# Mutating a nanobody against a Streptomyces polymorphic toxin type 30 protein

The starting design was a 115-residue nanobody (VHH) modelled against a polymorphic toxin type 30 domain-containing protein from Streptomyces. It sat across several target loops and a few strand residues, on a surface rich in arginine.

Target sequence, possibly a single domain of the protein: MIPKDAVLEPWRAIPGGVEHGIKWSWKDDVTGLTVRMRVHGPDLGPHSGPNASSGPIYRIQIGNQFQDEAGQLYHRQIGNPRSENFNEAAVNDTHIPWPSHLPVPYPH

Starting design: QVQLQESGGGLVQAGGSLRLSCAVSGITVSKANMYWYRQAPGKQRELVAIINKEGKTYYADSAKGRFTISRDNTKNTVYLQMDNLKPEDTAVYYCNADYDEIDYWGQGTQVTVSS

The predicted pose of the binder on its target:
Amino acid sequence: MIPKDAVLEPWRAIPGGVEHGIKWSWKDDVTGLTVRMRVHGPDLGPHSGPNASSGPIYRIQIGNQFQDEAGQLYHRQIGNPRSENFNEAAVNDTHIPWPSHLPVPYPH
Amino acid sequence: QVQLQESGGGLVQAGGSLRLSCAVSGITVSKANMYWYRQAPGKQRELVAIINKEGKTYYADSAKGRFTISRDNTKNTVYLQMDNLKPEDTAVYYCNADYDEIDYWGQGTQVTVSS
Repeated sequence: MIPKDAVLEPWRAIPGGVEHGIKWSWKDDVTGLTVRMRVHGPDLGPHSGPNASSGPIYRIQIGNQFQDEAGQLYHRQIGNPRSENFNEAAVNDTHIPWPSHLPVPYPH
Repeated sequence: QVQLQESGGGLVQAGGSLRLSCAVSGITVSKANMYWYRQAPGKQRELVAIINKEGKTYYADSAKGRFTISRDNTKNTVYLQMDNLKPEDTAVYYCNADYDEIDYWGQGTQVTVSS
């Protein structure tokens, strides 16, 4: 899934928040868009949705859009209550649970 | 439309103080992880301070004890109080918001500390 030429990006640990994670970026050969993928530990903050609060997740951005597990793309502003694109269910659905049979790819 | 506008930079003598402001529109600062970065000429951009969406703060070693990040949710504004300034603090200071894993950047404000 992650190409060999993907660039590993620095993880910005958030003290008292999501401290552990890993992030890659690459250019998609077909579309030419930048793809970003991140995997991070649970977000136990009070504003976290069900998927992110329950365990590790991955999230994929294609261009500036978020992708759910079915491949549906959502606007970059789905998490913004001030936006006409606000969609709290899509925020949760684009935080996809990390497969429990796979080790997490970040230091912990 | 999301905008971050820094202000409060300028020229100050060593030992002096400045307060930077980052006025934010289009997103709610209390729901963002808010950052101050700085970049001196010829150097990589470096983290200075964080106030996360839970209200917890973090400081780079170079800023600890001298700088204070804060936010005013009613004005939707983030501040960086900088005390006991040193010439090595000379840089462009940038406000950054991480809101639902999208980064927004301000244009930067110049801080120059003379000896």

Residues are numbered sequentially along each chain, not by an antibody scheme. The binder's Tyr35, Tyr37, Asn96 and Asp103 gathered around target Arg12. In CDR3, Asp100 and Glu101 formed salt bridges with target Arg59, and Ile102 rested against target Phe66 and Arg76. CDR2 lay along the target loops carrying Pro15 and Asp43, while CDR1 reached target Asn80 and Arg82.

All structures and binding effects described here were computed, and none was measured.

## 1. N96H

Where N96H was made, the binder's predicted affinity fell sharply. Asn96, at the base of CDR3, had hydrogen-bonded to target Arg12, and with histidine there the binder could not be placed reliably. The ring may have been too bulky for the space beside the arginine. The starting design was kept.

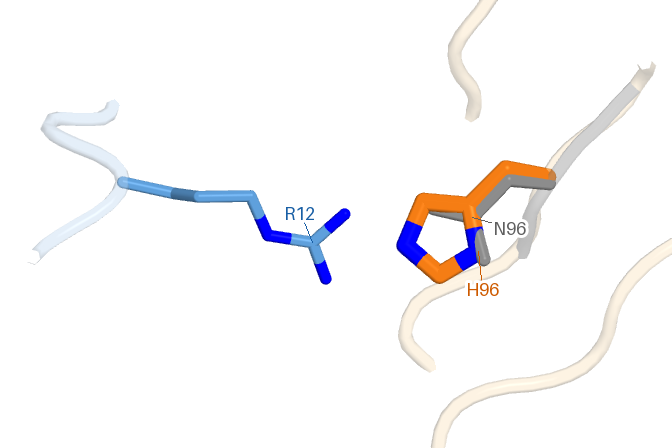
N96H laid onto the earlier design's pose, with the old side chain in gray, the new one in orange and target Arg12 in blue. Dashes in these pictures mark polar contacts in a single prediction; the description keeps to bonds found in a majority of the models.

## 2. G26S

Against the target, the G26S variant was predicted to perform on par with the starting design. Gly26 in CDR1 hydrogen-bonded to target Asn80 through its backbone, and serine did the same. The added side chain apparently offered nothing to a main-chain contact, and it was not kept.

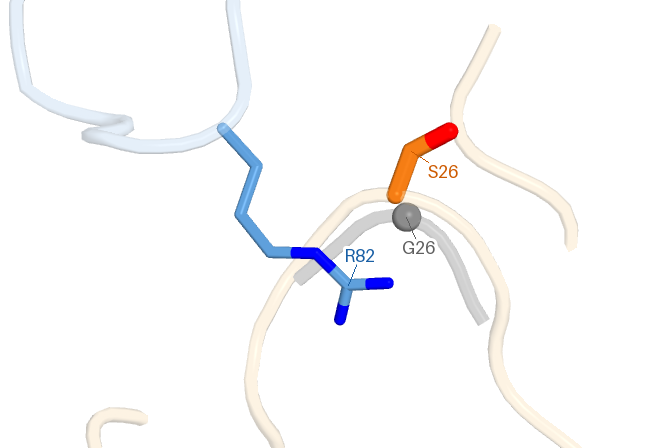
G26S, shown with target Arg82.

## 3. Y35E

The Y35E variant was expected to leave the binder less able to bind the target. Binder Tyr35 had lain against target Arg12, whereas the glutamate variant had no dependable pose. An acid near an arginine can look attractive, but the broad aromatic surface probably supported the arginine in a way that charge could not replace. Tyrosine stayed.

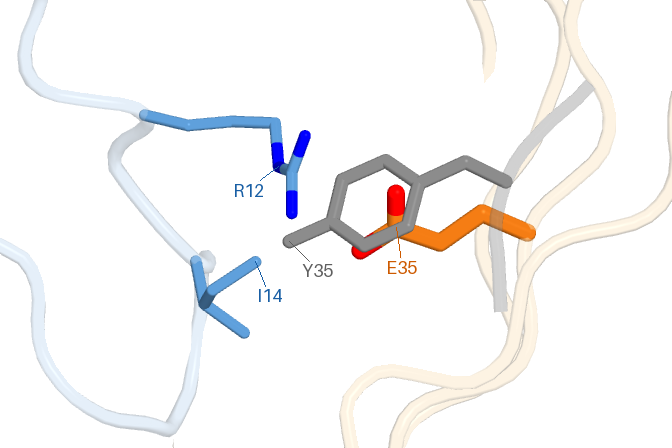
Y35E, shown with target Arg12 and Ile14.

## 4. N96R

N96R was predicted to be far weaker than the best design so far, still the starting sequence. It removed the binder asparagine that hydrogen-bonded to target Arg12, and the resulting pose was uncertain. Repulsion between arginines may have contributed, but together with the histidine result this suggested a need for a small polar side chain.

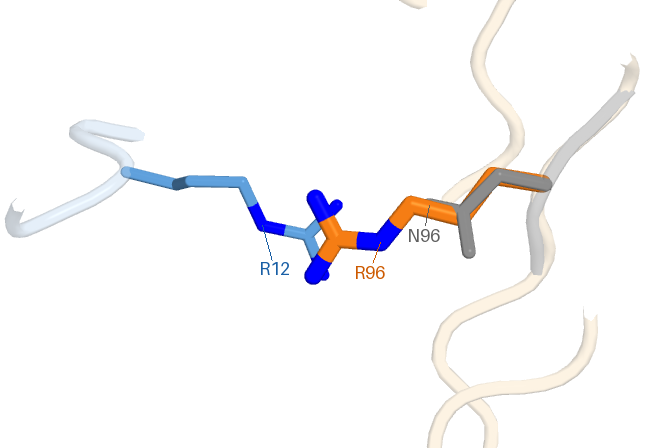
N96R laid onto the earlier design's pose, with target Arg12.

## 5. Y104F

The binder with Y104F was a weaker predicted hit than the starting design. Tyr104 in CDR3 had hydrogen-bonded to target Gln77. Phenylalanine keeps the ring without the hydroxyl, so that polar group likely mattered, although the variant's model was too uncertain to show its contacts. The mutation was dropped.

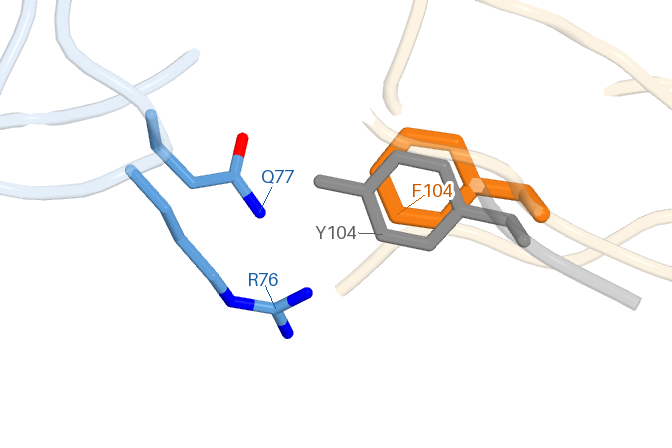
Y104F, shown with target Arg76 and Gln77.

## 6. E54S

Where E54S was made, predicted affinity climbed. Glu54 in CDR2 had touched target Gly45 and Pro46, but it also held its negative charge close to target Asp43. Serine kept the Pro46 contact without that charge. Binder Lys53 now leaned on target Pro46 and hydrogen-bonded to its backbone, and binder Lys31 met target His47.

Relieving the repulsion plausibly let the binder settle closer to this target loop. E54S was carried forward.

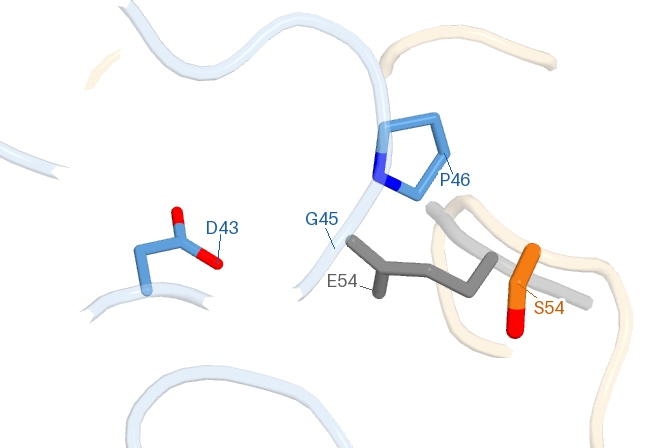
E54S, shown with target Asp43, Gly45 and Pro46.

## 7. K31Y

The K31Y variant was predicted to perform better than the best design so far. Lys31 in CDR1 had touched only target His47, while tyrosine lay against both His47 and Pro81. Aromatic rings pair well with histidine and proline rings, which may explain the gain even though binder Glu101 lost a salt bridge to target Arg38 and a hydrogen bond to target His95. The best design so far became E54S+K31Y.

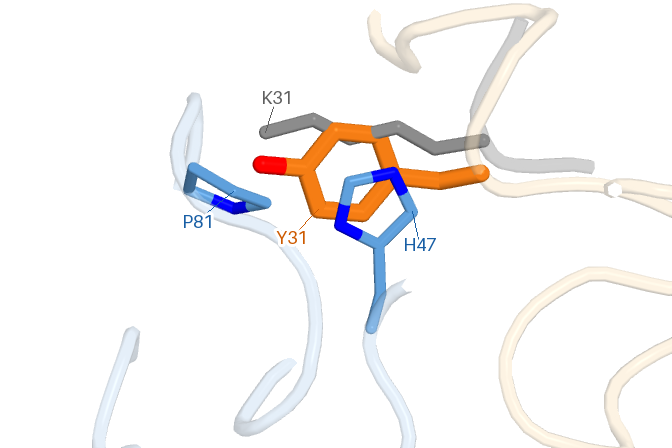
K31Y, shown with target His47 and Pro81.

## 8. G26N

The G26N variant was expected to leave the binder just as able to bind. Asparagine preserved the backbone hydrogen bond to target Asn80, as serine had, again suggesting that the side chain mattered little. Binder Glu101 regained its hydrogen bond to target His95 without evident benefit, and Gly26 remained in the binder.

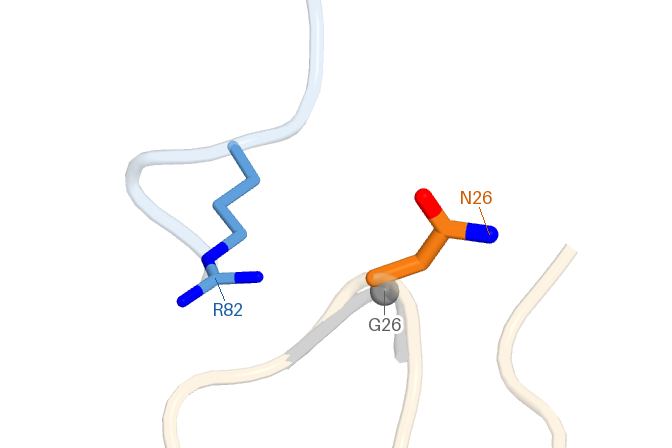
G26N, shown with target Arg82.

## 9. D103H

Compared with the best design so far, D103H was computed to be far weaker. Asp103 in CDR3 had formed a salt bridge with target Arg12, but histidine found no lasting partner. Binder Asn96 also lost its hydrogen bond to that arginine, and binder Ile50 came away from target Pro15.

New contacts from binder Tyr99 to target Gly79 and from binder Glu101 to target Arg38 did not compensate. The aspartate, which was retained, probably held the arginine in position for its other partners.

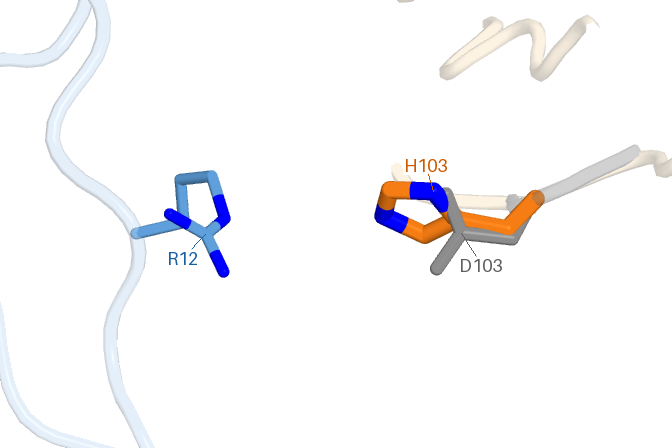
D103H, shown with target Arg12.

## 10. D100Y

The binder with D100Y was a weaker predicted hit than the best design so far. Asp100 in CDR3 had engaged target Arg59 through both a salt bridge and its own backbone, while touching target Gly79. Tyrosine kept the backbone bond and the Gly79 contact, reached target Val91 and hydrogen-bonded to the backbone of target His47. Those additions seemed to be worth less than the lost charge pair, and the mutation was dropped.

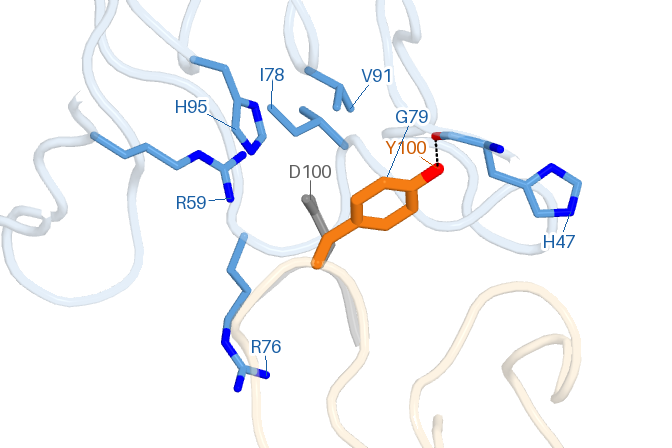
D100Y, with target residues including His47, Arg59, Gly79 and Val91.

## 11. N33D

Where N33D was made, modelled affinity slipped. Either side chain at this CDR1 position rested on target Ile14, so the mutation probably put a charge in an unfavorably nonpolar spot. Salt bridges appeared from binder Asp98 to target Arg12 and from binder Glu101 to target Arg38. However, binder Ile50 left target Pro15, and binder Lys53 lost its bond to the backbone of target Pro46. Asparagine stayed.

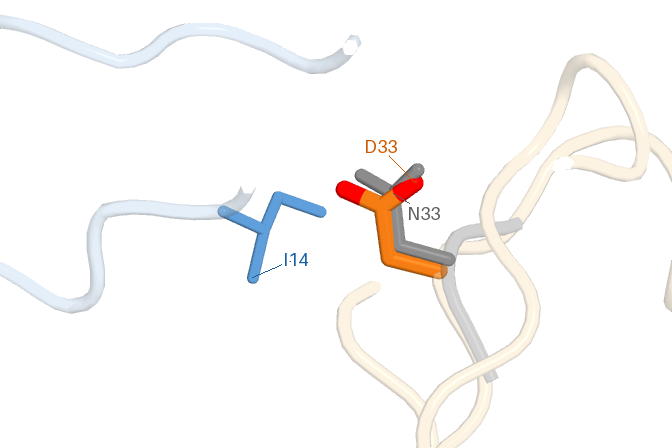
N33D, shown with target Ile14.

## 12. I102F

Against the target, the I102F variant was predicted to perform worse than the best design so far. Phenylalanine touched target Phe66 and Arg76 just as isoleucine had, but other contacts shifted. Binder Asp100 lost its backbone bond to target Arg59 and traded close packing at target Gly79 for a hydrogen bond. Binder Lys53 lost its bond to target Pro46, while binder Glu101 gained contacts with target Arg38 and Arg59. The larger ring may have nudged CDR3 out of its best fit, and it was not kept.

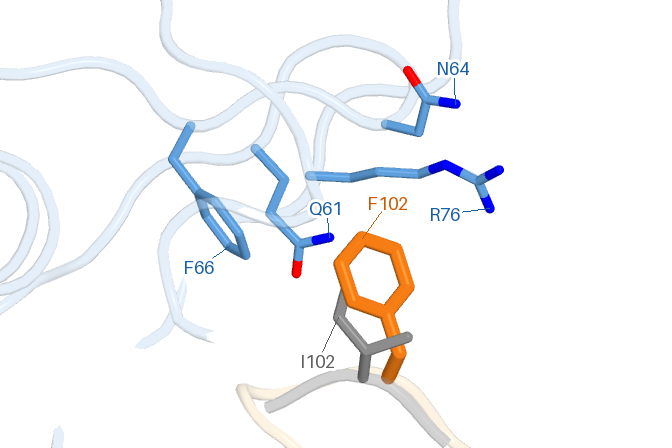
I102F, shown with target Gln61, Asn64, Phe66 and Arg76.

## 13. D100E

The D100E variant was expected to leave the binder less able to bind. Glutamate preserved the salt bridge with target Arg59 and the contact with target Gly79, but the backbone bond to Arg59 disappeared. Extra contacts from binder Tyr99 and Glu101 did not make up the difference. Charge alone was apparently insufficient, and the shorter aspartate was retained.

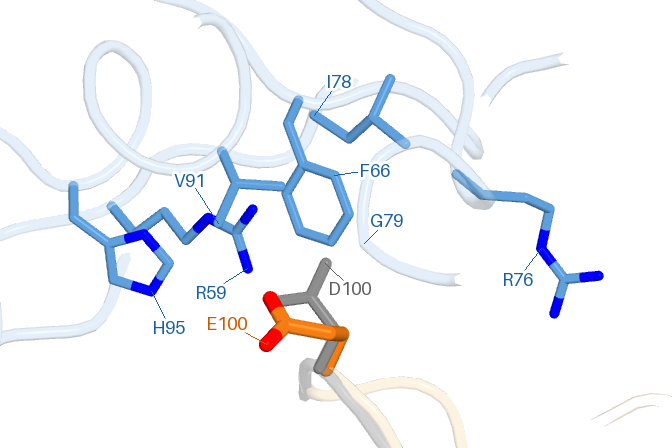
D100E, with target residues including Arg59, Phe66 and Gly79.

## 14. G26S

G26S, now made on E54S+K31Y, was predicted to be about equivalent to that design. The backbone bond to target Asn80 persisted, and binder Glu101 picked up a hydrogen bond to target His95. The position appeared just as tolerant in this background, and the mutation was not adopted.

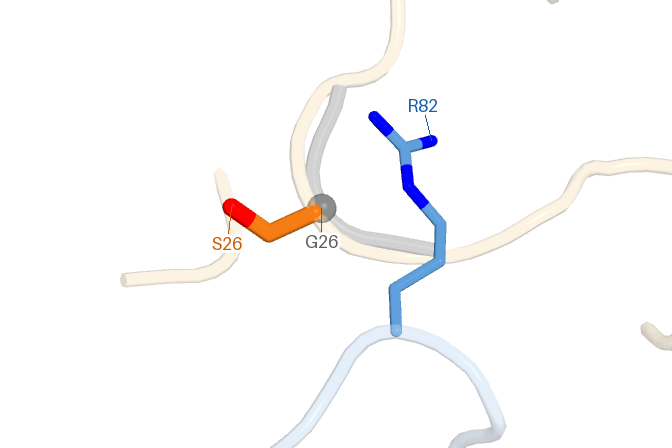
G26S, shown with target Arg82.

## 15. D100G

The binder with D100G was a weaker predicted hit than the best design so far. Glycine only grazed target Arg59 and Phe66, giving up the salt bridge, the backbone bond and the contact with target Gly79. Binder Tyr99 and Glu101 gained the same contacts as with D100E, again without rescuing the variant. Removing the side chain may also have loosened the loop. Aspartate stayed.

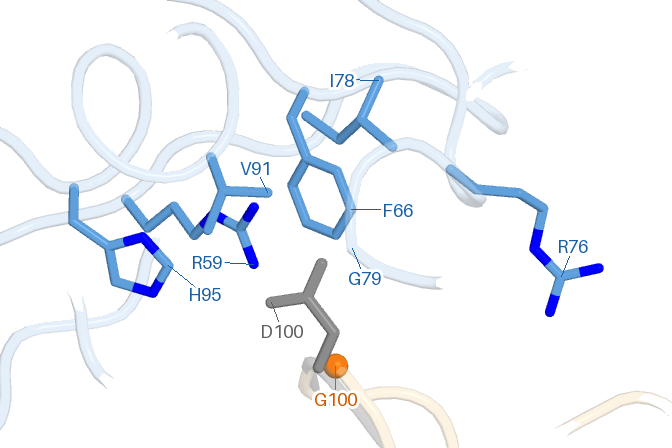
D100G, with target residues including Arg59, Phe66 and Gly79.

## 16. Y99L

Where Y99L was made, predicted affinity climbed steeply. In the preceding best design, Tyr99 of CDR3 had rested only on target Asn80. Leucine fitted against both Gly79 and Asn80, and neighboring binder Asp100 gained contact with target Val91. The smaller aliphatic side chain plausibly let CDR3 nestle closer to this loop, although the modest contact changes did not fully explain so large a gain. Y99L was carried forward.

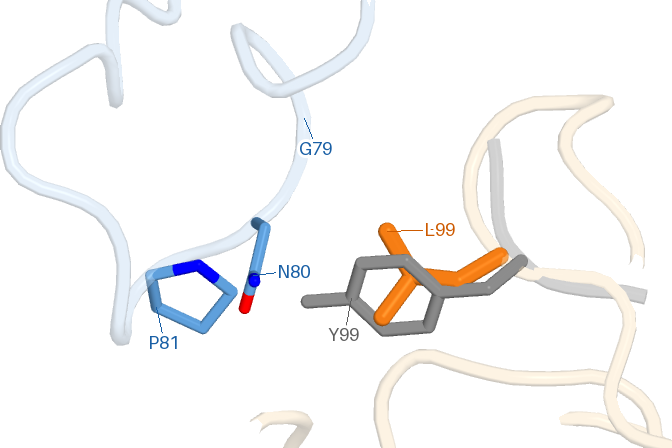
Y99L, shown with target Gly79, Asn80 and Pro81.

## 17. D100H

The D100H variant was predicted to perform worse than the best design so far. Histidine kept the backbone bond to target Arg59 and still touched target Gly79 and Val91. It lost the salt bridge, and it hydrogen-bonded to the target backbone at His47 instead of Gly79. Binder Tyr58 also met target Gly16. As with tyrosine at this position, new contacts seemed unable to replace a short acid facing the arginine, and the mutation was dropped.

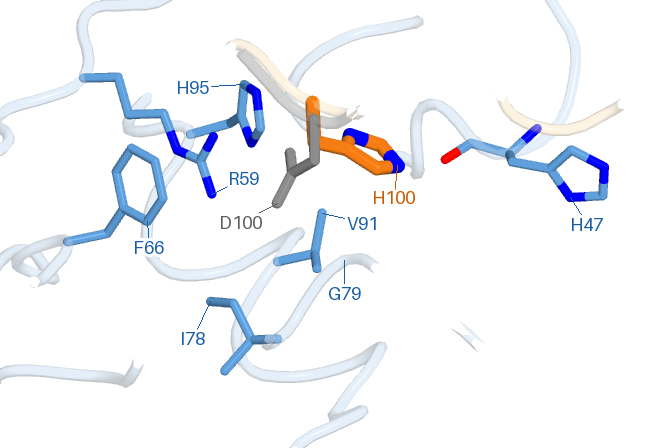
D100H, with target residues including His47, Arg59, Gly79 and Val91.

## The final design

The best design overall was K31Y+E54S+Y99L. It was predicted to bind far better than the starting design, and its interface was modelled with confidence.

Final sequence: QVQLQESGGGLVQAGGSLRLSCAVSGITVSYANMYWYRQAPGKQRELVAIINKSGKTYYADSAKGRFTISRDNTKNTVYLQMDNLKPEDTAVYYCNADLDEIDYWGQGTQVTVSS

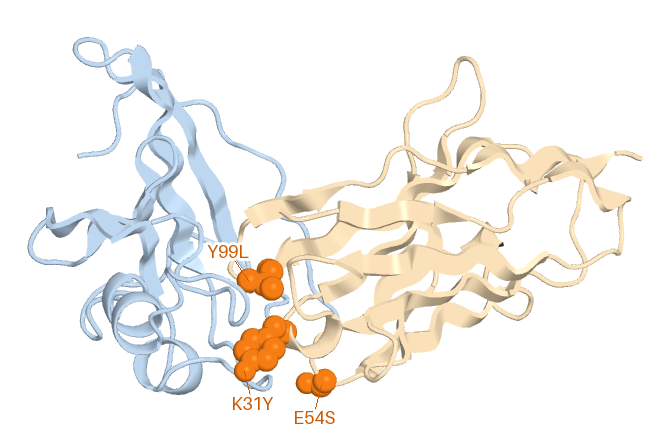
The whole final complex, with the target in pale blue, the binder in pale orange and the side chains changed by K31Y+E54S+Y99L as orange spheres.

## What the predictions favored

Target Arg12 and Arg59 appeared to anchor the interface. Around Arg12, the predictions favored a binder with aromatic Tyr35, small polar Asn96 and acidic Asp103, and replacing either of the last two caused the largest losses. At Arg59 they favored binder Asp100, the only residue tried there that combined a salt bridge with a backbone hydrogen bond. Binder Tyr37 and Glu101 also contacted these arginines but were never varied.

The predicted gains came where the binder met target loops: leucine at 99 against Gly79 and Asn80, tyrosine at 31 against His47 and Pro81, and a small neutral serine at 54 near Asp43. Binder position 26 used its backbone and accepted glycine, serine or asparagine about equally.

In the binder, the predictions argued against an acid at 33, 35 or 54, a larger side chain at 96, phenylalanine in place of Ile102, and loss of the Tyr104 hydroxyl. Even on this arginine-rich surface, negative charge seemed to help only where its position and reach suited a particular partner.